Client: My target is a helix-turn-helix transcriptional regulator from Burkholderiales: MEKVLVTASEAAAMLSMGRSTFFRKVTQGDLPQPVKFGGVTRWRVDDIRAVGQASQPTMPSTHDAEADIAHGCTQP

The starting antibody Fv is: VH: EVQLVQSGAEVKKPGSSVKVSCKASGGTFSKYVISWVRQAPGQGLEWMGVIYALLDETDYAQKFQGRVTITADESTSTAYMELSSLRSEDTAVYYCARNINSGGTRGIDYWGQGTLVTVSS VL: NFMLTQPHSVSESPGKTVTISCTRSSGSIGSNSVQWYQQRPGSAPTTVIYRNSYRRSGVPDRFSGSIDSSSNSASLTISGLKTEDEADYYCQSSESGSVPLVFGGGTKLTVL

Structure prediction before any mutation:
Amino acid sequence: MEKVLVTASEAAAMLSMGRSTFFRKVTQGDLPQPVKFGGVTRWRVDDIRAVGQASQPTMPSTHDAEADIAHGCTQP
Amino acid sequence: EVQLVQSGAEVKKPGSSVKVSCKASGGTFSKYVISWVRQAPGQGLEWMGVIYALLDETDYAQKFQGRVTITADESTSTAYMELSSLRSEDTAVYYCARNINSGGTRGIDYWGQGTLVTVSS
Amino acid sequence: NFMLTQPHSVSESPGKTVTISCTRSSGSIGSNSVQWYQQRPGSAPTTVIYRNSYRRSGVPDRFSGSIDSSSNSASLTISGLKTEDEADYYCQSSESGSVPLVFGGGTKLTVL
């Protein structure tokens, strides 16, 4: 049976990313958000695969990911 | 405005553990990336580790691997740092700090007030 | 891994300009952003410069940051020194794709 959910490490590996780069991009809103249940955090495989399928859009919309993280040290 | 408010000072014996809390306000806690940084008396700043609150994932400095545990509780918007097997050289002010997580910047934008942990017999 | 080296102390008179250096031991200073923190005695650090040269909101424009690839260093420059600028200053950077924040050893600024 094919997995429907993957760990952070598995998701990062599927995207050929380092672990800390994956975490940063998810937290910035540039990558799919995880699902949480019972104290575990997982990613839907289909969401991760969709990142590869959506390659090369112009990326202005990813810059608006959750601007409250950016308020501490944003450019003027 | 983002604020990080830490628990009060502690006095501990060698070999024990300490758990410092860091309550966040002024934003969406699940999006916070929280580092812990310590400063021994008269010394500089030393990074200990980080938690990505959204992911419940952590990274630790190699020096502290195996002795430090960083956790977060989204329901209370609180991060925790626990340091075990305390020694006298662990006497320091411990800061929680929010990492800048926009535009590829890897630094800190908000600091907690600090928590003095004194380890003495 | 790399180190960030700062002078242990600098001093200068009110109204003058001081520059605090931050030299990276390996890899390029330009590979990752440099931050600067101010710590007054008995207080937590505060962020004054991020991304090499951007001032945090509320930081006076007499504070400026820069990098210099030829010396592999970053600099914090404070012009029009005031006695309230007396503090410890730390530079900070990181490895590319790496979480570890690396701090310089700190510089004590004395305004005499």
């Amino acid at each position: 049976m094919e997995k429907v959910l993957v760990t952070a490490s598995e998701a990062a590996a599927m995207l050929s990313m380092g672990r800390s780069t994956f975490f940063r991009k998810v937290t910035q809103g540039d990558l799919p958000q995880p699902v949480k249940f019972g104290g575990v955090t997982r990613w839907r495989v289909d969401d991760i695969r969709a990142v590869g399928q959506a390659s090369q859009p112009t990326m202005p919309s990813t810059h608006d990911a959750e601007a409250d993280i950016a308020h501490g040290c944003t450019q003027p | 405005e983002v604020q990080l408010v830490q628990s009060g000072a502690e006095v501990k014996k060698p070999g024990s553990s300490v758990k410092v809390s860091c309550k966040a306000s002024g934003g969406t806690f699940s999006k916070y990336v929280i580092s812990w940084v310590r400063q021994a008396p008269g010394q500089g700043l030393e990074w200990m580790g980080v938690i990505y609150a959204l992911l419940d994932e952590t990274d630790y400095a190699q020096k502290f691997q195996g002795r430090v545990t960083i956790t977060a509780d989204e329901s209370t918007s609180t991060a925790y740092m626990e340091l075990s097997s305390l020694r006298s050289e662990d006497t320091a002010v411990y800061y929680c700090a929010r990492n800048i997580n926009s535009g590829g910047t890897r630094g800190i934008d908000y600091w907690g007030q600090g928590t003095l942990v004194t380890v003495s017999s | 891994n790399f180190m960030l080296t700062q002078p242990h102390s600098v001093s200068e008179s009110p109204g003058k300009t001081v520059t605090i250096s931050c030299t990276r031991s390996s890899g390029s200073i330009g590979s990752n952003s440099v931050q600067w923190y101010q710590q007054r005695p008995g207080s937590a650090p505060t962020t004054v410069i991020y991304r090499n040269s951007y001032r945090r909101s509320g930081v006076p424009d007499r504070f400026s940051g820069s990098i210099d690839s030829s010396s592999n260093s970053a600099s914090l420059t404070i012009s029009g020194l005031k006695t309230e600028d007396e503090a410890d200053y730390y530079c900070q950077s990181s490895e590319s794709g790496s979480v570890p924040l690396v701090f310089g050893g700190g510089t004590k600024l004395t305004v005499l």

Where is the site?

Consultant: It includes target A8, R19, S20, T21, F23, R24, V26, T27 and Q28 in helices, K36 and T41 in strands, and P34 and W43 in loops. Numbering is sequential along each chain, and antibody residues are marked heavy or light. Every structure and binding outcome here is computed, not measured.

Client: What is the expected effect of light V to D at position 99?

Consultant: It is expected to enhance binding greatly. The start has no reliable pose, whereas light D99, in CDR-L3, hydrogen-bonds to target S20. A carboxylate can accept such a bond and a valine side chain cannot. This variant becomes the reference, the design that subsequent substitutions build on.

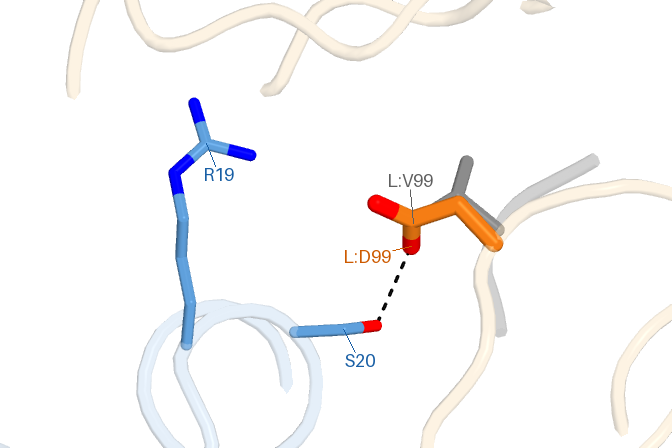
Light V to D at position 99, with the old side chain gray, the new orange, and target R19 and S20 blue. Each close-up shows one of several predicted models, with close polar atoms joined by dashes; a bond that most other predictions lack is treated as absent in the text.

Client: Would heavy Y to M at position 52, with light S to H at position 57, make a stronger or weaker candidate?

Consultant: Far weaker, the prediction suggests, with no dependable pose. Heavy Y52 in CDR-H2 lies against target F23 and R24, while light S57 in CDR-L2 makes no lasting contact. Losing the ring is the likelier cause, though neither substitution is isolated.

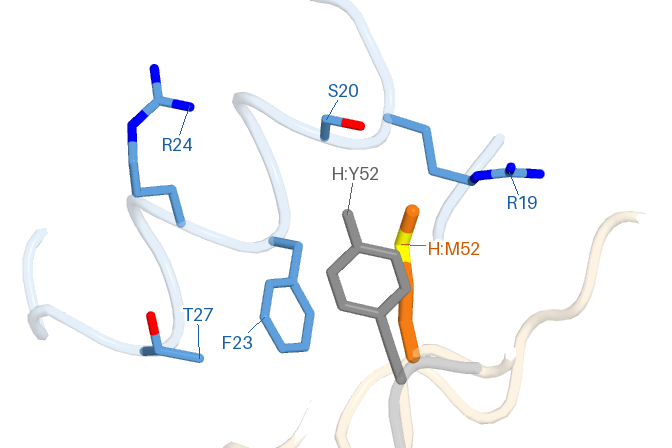
Heavy Y to M at position 52, with target S20, F23 and R24.

Client: Heavy E to D at position 57, with light Y to L at position 50, binds about as well as the reference. True or false?

Consultant: False; predicted binding is far worse, and the pose is uncertain. Heavy E57 forms a salt bridge with target R19 and touches F23, which the shorter aspartate may struggle to reach. Light Y50, in the framework, rests on target I69, so either substitution could matter.

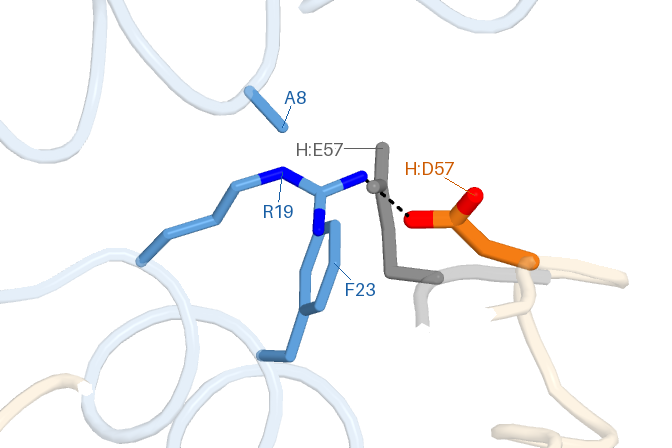
Heavy E to D at position 57, with target A8, R19 and F23.

Client: Any binding penalty from heavy S to N at position 102 plus heavy T to D at position 105?

Consultant: Yes, a predicted penalty. In CDR-H3, heavy S102 has a backbone hydrogen bond with target R24 and nestles against A65, E66 and I69. Asparagine only grazes target R24 and Q28, perhaps because it needs more room. Heavy D105 keeps threonine's backbone bond with target R24, but the pose moves and light R51 loses its salt bridge with target E66.

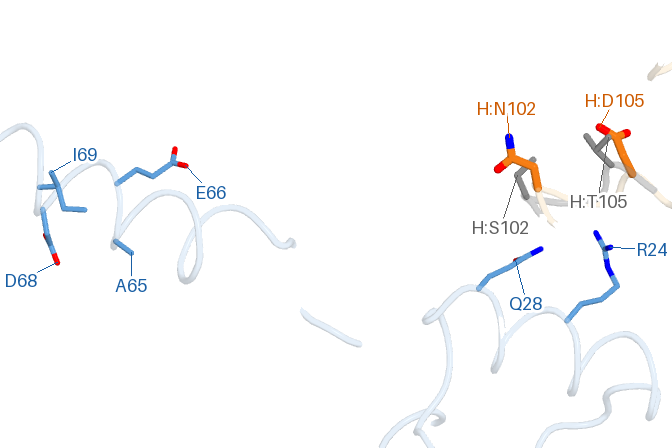
Heavy S to N at position 102 and T to D at position 105, with target R24, Q28, E66 and I69.

Client: Does heavy L to T at position 54 bind less well than the reference?

Consultant: No, about as well in the prediction. Threonine gives up leucine's packing against target V26 but preserves the backbone bond with K36. New contacts with target T27 elsewhere may offset losses at V26 and E66. The reference stays.

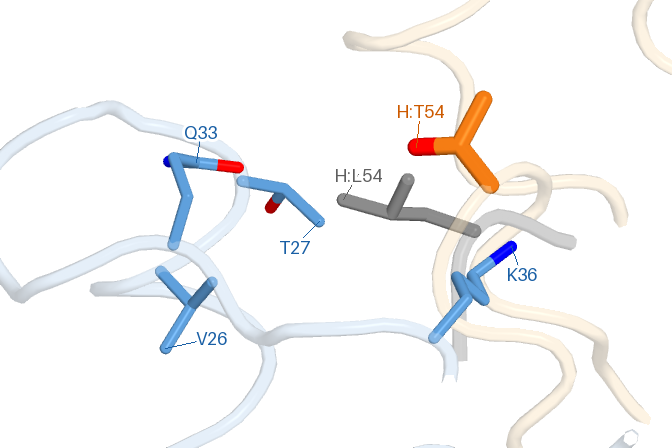
Heavy L to T at position 54, with target V26, T27 and K36.

Client: What should I expect from heavy A to K at position 53 with light R to W at position 56?

Consultant: They are expected to diminish binding. Heavy A53 just brushes target K36, and lysine puts a like charge beside it, plausibly causing repulsion. Light R56 skims target G72, while tryptophan finds no steady partner.

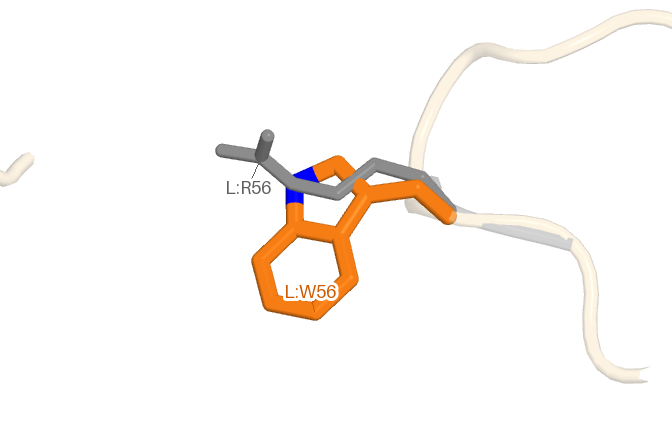
Light R to W at position 56, with the old binder overlaid on the new pose and no target residue near enough to draw.

Client: Stronger or weaker with heavy N to Y at position 101 and heavy S to W at position 102?

Consultant: Much weaker, as modelled, with no convincing pose. Heavy N101 lightly touches target R24, T27, Q28 and A65, and heavy S102 already sits against the target. Two large rings may overcrowd this stretch.

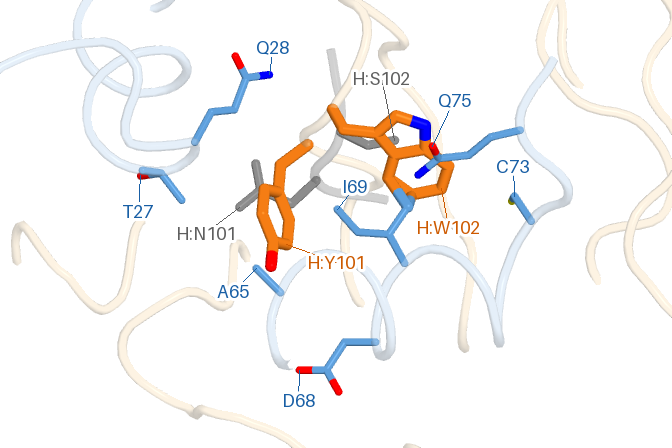
Heavy N to Y at position 101 and S to W at position 102, with target T27, Q28, A65 and I69.

Client: Heavy N to T at position 101 roughly matches the reference. True or false?

Consultant: True, predicted binding is about equal. Glancing contacts give way to backbone bonds with target R24 and Q28, but the pose moves and contacts elsewhere with target E66 and I69 drop away. These may cancel, and the substitution is not kept.

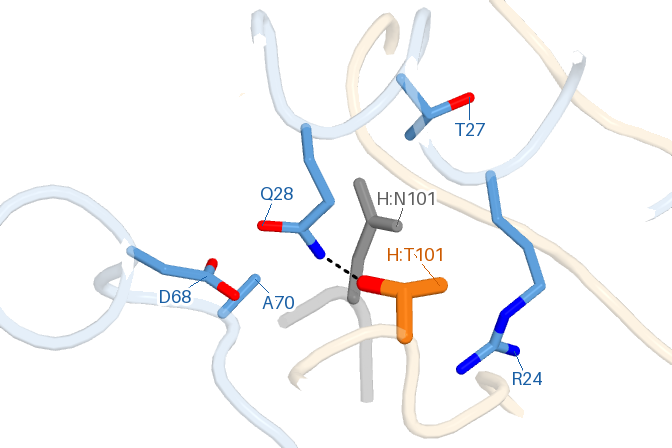
Heavy N to T at position 101, with target R24, T27 and Q28.

Client: Any penalty from heavy G to I at position 103?

Consultant: Yes, a large predicted one. Heavy G103 makes backbone hydrogen bonds with target R24 and Q28. Isoleucine replaces them with packing against target R24, K25 and Q28. Glycine probably permits a close approach or loop shape that a branched side chain prevents.

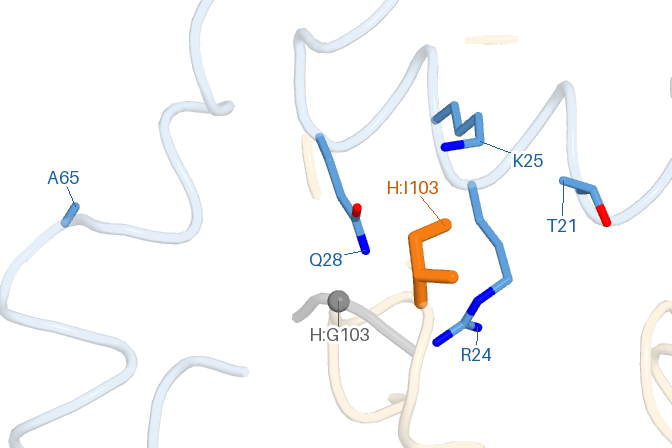
Heavy G to I at position 103, with target R24, K25 and Q28.

Client: Does heavy I to D at position 100 bind less well?

Consultant: Yes, less well, by prediction. Heavy I100 has a backbone bond with target R24 and leans on I69; aspartate holds neither. The pose changes and heavy G103 loses both its bonds, suggesting that isoleucine helps position CDR-H3.

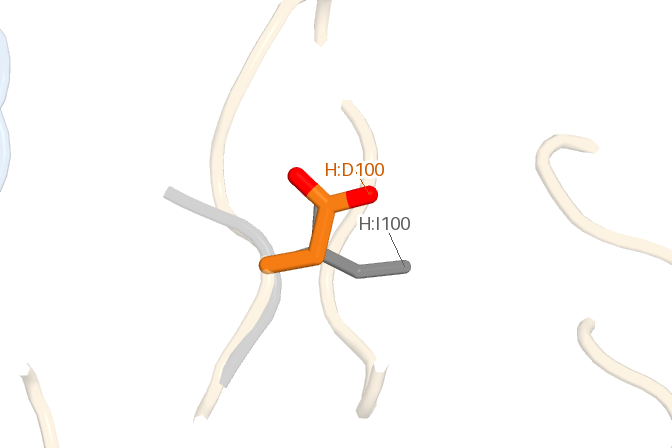
Heavy I to D at position 100, with the old binder overlaid on the new pose and no target residue within drawing range.

Client: What is the expected effect of heavy L to Y at position 55?

Consultant: It is expected to diminish binding sharply, leaving no trustworthy pose. Heavy L55 sits in a hydrophobic patch formed by target F23, V26, P34 and W43. Tyrosine may be too bulky or too polar at its tip.

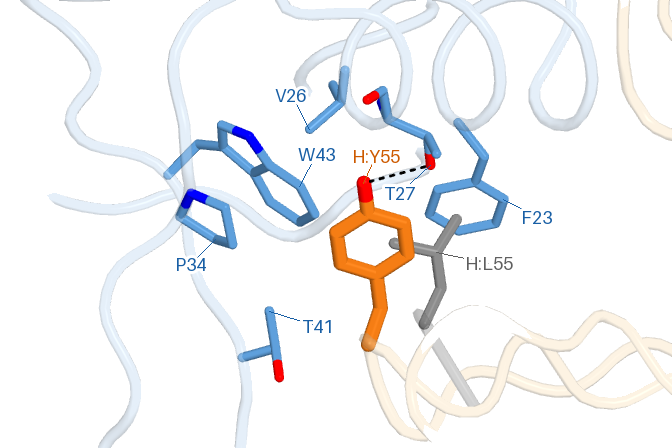
Heavy L to Y at position 55, with target F23, V26, P34 and W43.

Client: Stronger or weaker with heavy L to V at position 55 and heavy N to V at position 101?

Consultant: Stronger, the prediction suggests, and this becomes the reference. Heavy V55 lets go of target P34 but keeps F23, V26 and W43. Heavy V101 turns faint contacts into packing against target R24 and Q28, plus a backbone bond with R24. The pose adjusts, costing some contacts, including heavy G103's bond with target R24. Neither valine can take sole credit.

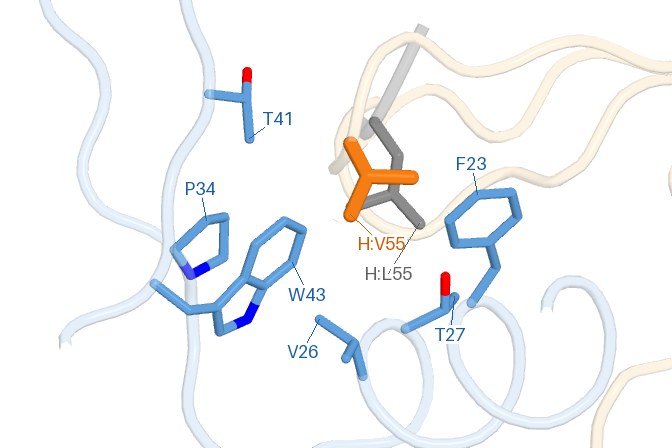
Heavy L to V at position 55, with target F23, V26, P34 and W43.

Client: Light R to M at position 56, with light D to T at position 99, leaves binding about equal. True or false?

Consultant: False; computed binding is far worse. Light M56 reaches target C73, where arginine has no stable contact. However, light T99 only brushes target S20, losing aspartate's hydrogen bond, and heavy Y52 loses its bond to that serine as the pose moves. Those losses probably dominate.

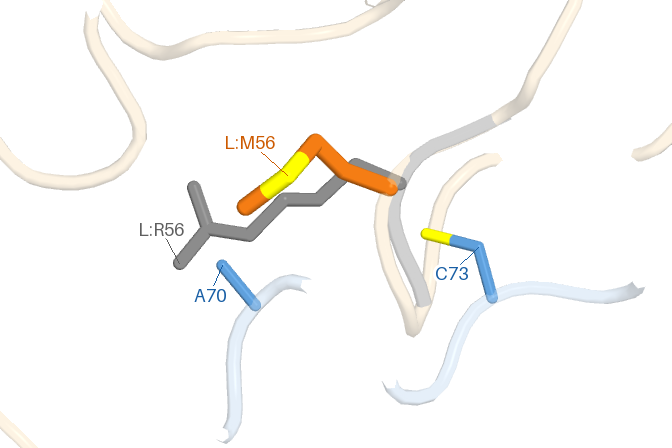
Light R to M at position 56, with target A70 and C73 and the old binder overlaid on the new pose.

Client: Any penalty from light S to D at position 57?

Consultant: None predicted, and no bonus either. Serine has no steady partner, and aspartate merely skims target G72 and T74. Contacts gained elsewhere with target G72 and Q75 apparently add little, so the reference stands.

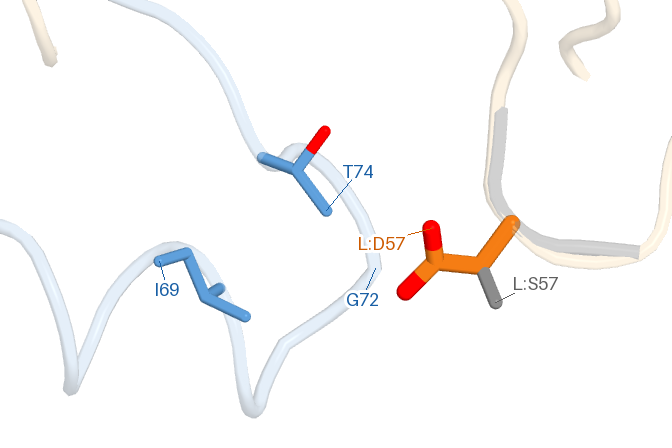
Light S to D at position 57, with target G72 and T74 and the old binder overlaid on the new pose.

Client: Does heavy V to E at position 101, with light R to S at position 51, bind less well?

Consultant: Yes, far less well, as modelled. Heavy E101 still lies against target R24, but its backbone bond is with Q28 instead. In the altered pose, heavy I100 and T105 lose their bonds with target R24, and heavy Y52 its bond with target S20. Light position 51 has no steady target contact before or after, so glutamate is the likelier cause.

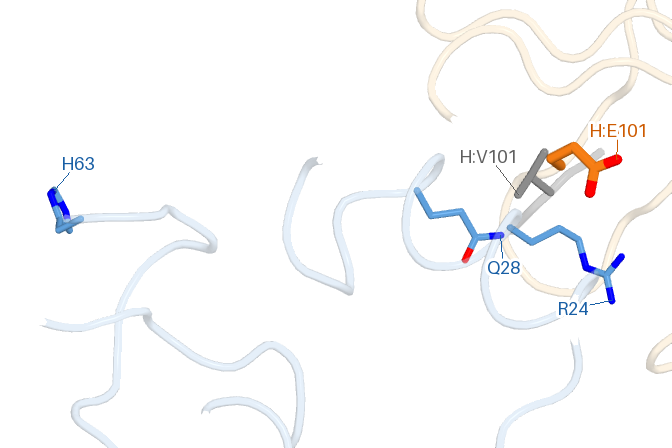
Heavy V to E at position 101, with target R24, Q28 and H63.

Client: What should I expect from heavy G to S at position 104 with light Y to E at position 50?

Consultant: They are expected to enhance binding, and both are kept. Before and after, heavy position 104 only grazes target R24 and light position 50 has no lasting contact. The pose moves: heavy G103 gains backbone bonds with target R24 and Q28, while heavy V101 loses its bond with the former and packing against the latter. These contacts do not clearly explain the gain.

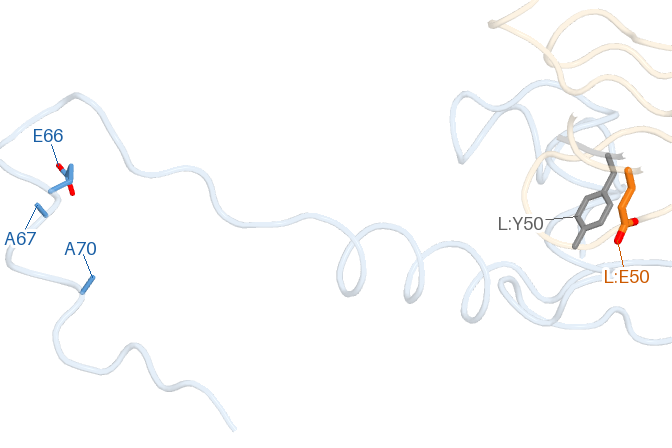
Light Y to E at position 50, with target E66, A67 and A70.

Client: Which design ranks best overall?

Consultant: That variant, with predicted binding far better than the start. It carries heavy V55, V101 and S104 with light E50 and D99: VH: EVQLVQSGAEVKKPGSSVKVSCKASGGTFSKYVISWVRQAPGQGLEWMGVIYALVDETDYAQKFQGRVTITADESTSTAYMELSSLRSEDTAVYYCARNIVSGSTRGIDYWGQGTLVTVSS VL: NFMLTQPHSVSESPGKTVTISCTRSSGSIGSNSVQWYQQRPGSAPTTVIERNSYRRSGVPDRFSGSIDSSSNSASLTISGLKTEDEADYYCQSSESGSDPLVFGGGTKLTVL

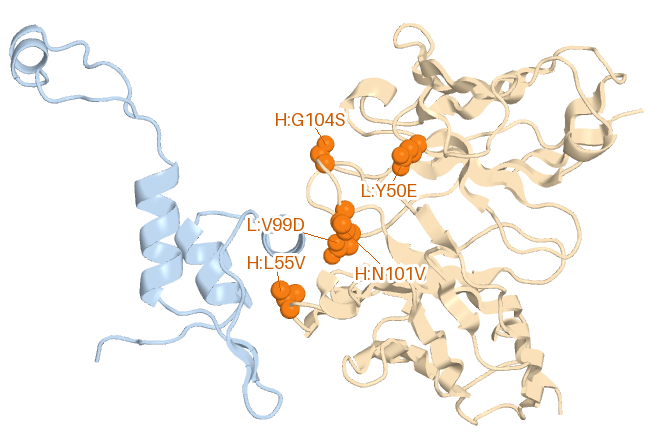
The whole final complex, with the target pale blue, the binder pale orange, and side chains that differ from the start as orange spheres.

Client: What does this target want from a binder?

Consultant: The predictions favor hydrogen-bond partners for target S20, most clearly aspartate at light 99, alongside heavy Y52 and R106. They pair acidic heavy E57 and E74 with target R19 and K36, respectively. Around target F23 and V26, they favor a ring at heavy 52 and a modest aliphatic side chain at heavy 55, while heavy 54 tolerates leucine or threonine.

Target R24 and Q28 are held through backbone bonds with heavy 100, 101, 103 and 105. There the predictions favor isoleucine at 100, a compact neutral residue at 101, glycine at 103 and probably a small neighbor at 102.

They disfavor bulk at heavy 55 or 103 and aspartate at heavy 100. Paired substitutions also suggest avoiding positive charge at heavy 53, a shorter acid at heavy 57 and glutamate at heavy 101.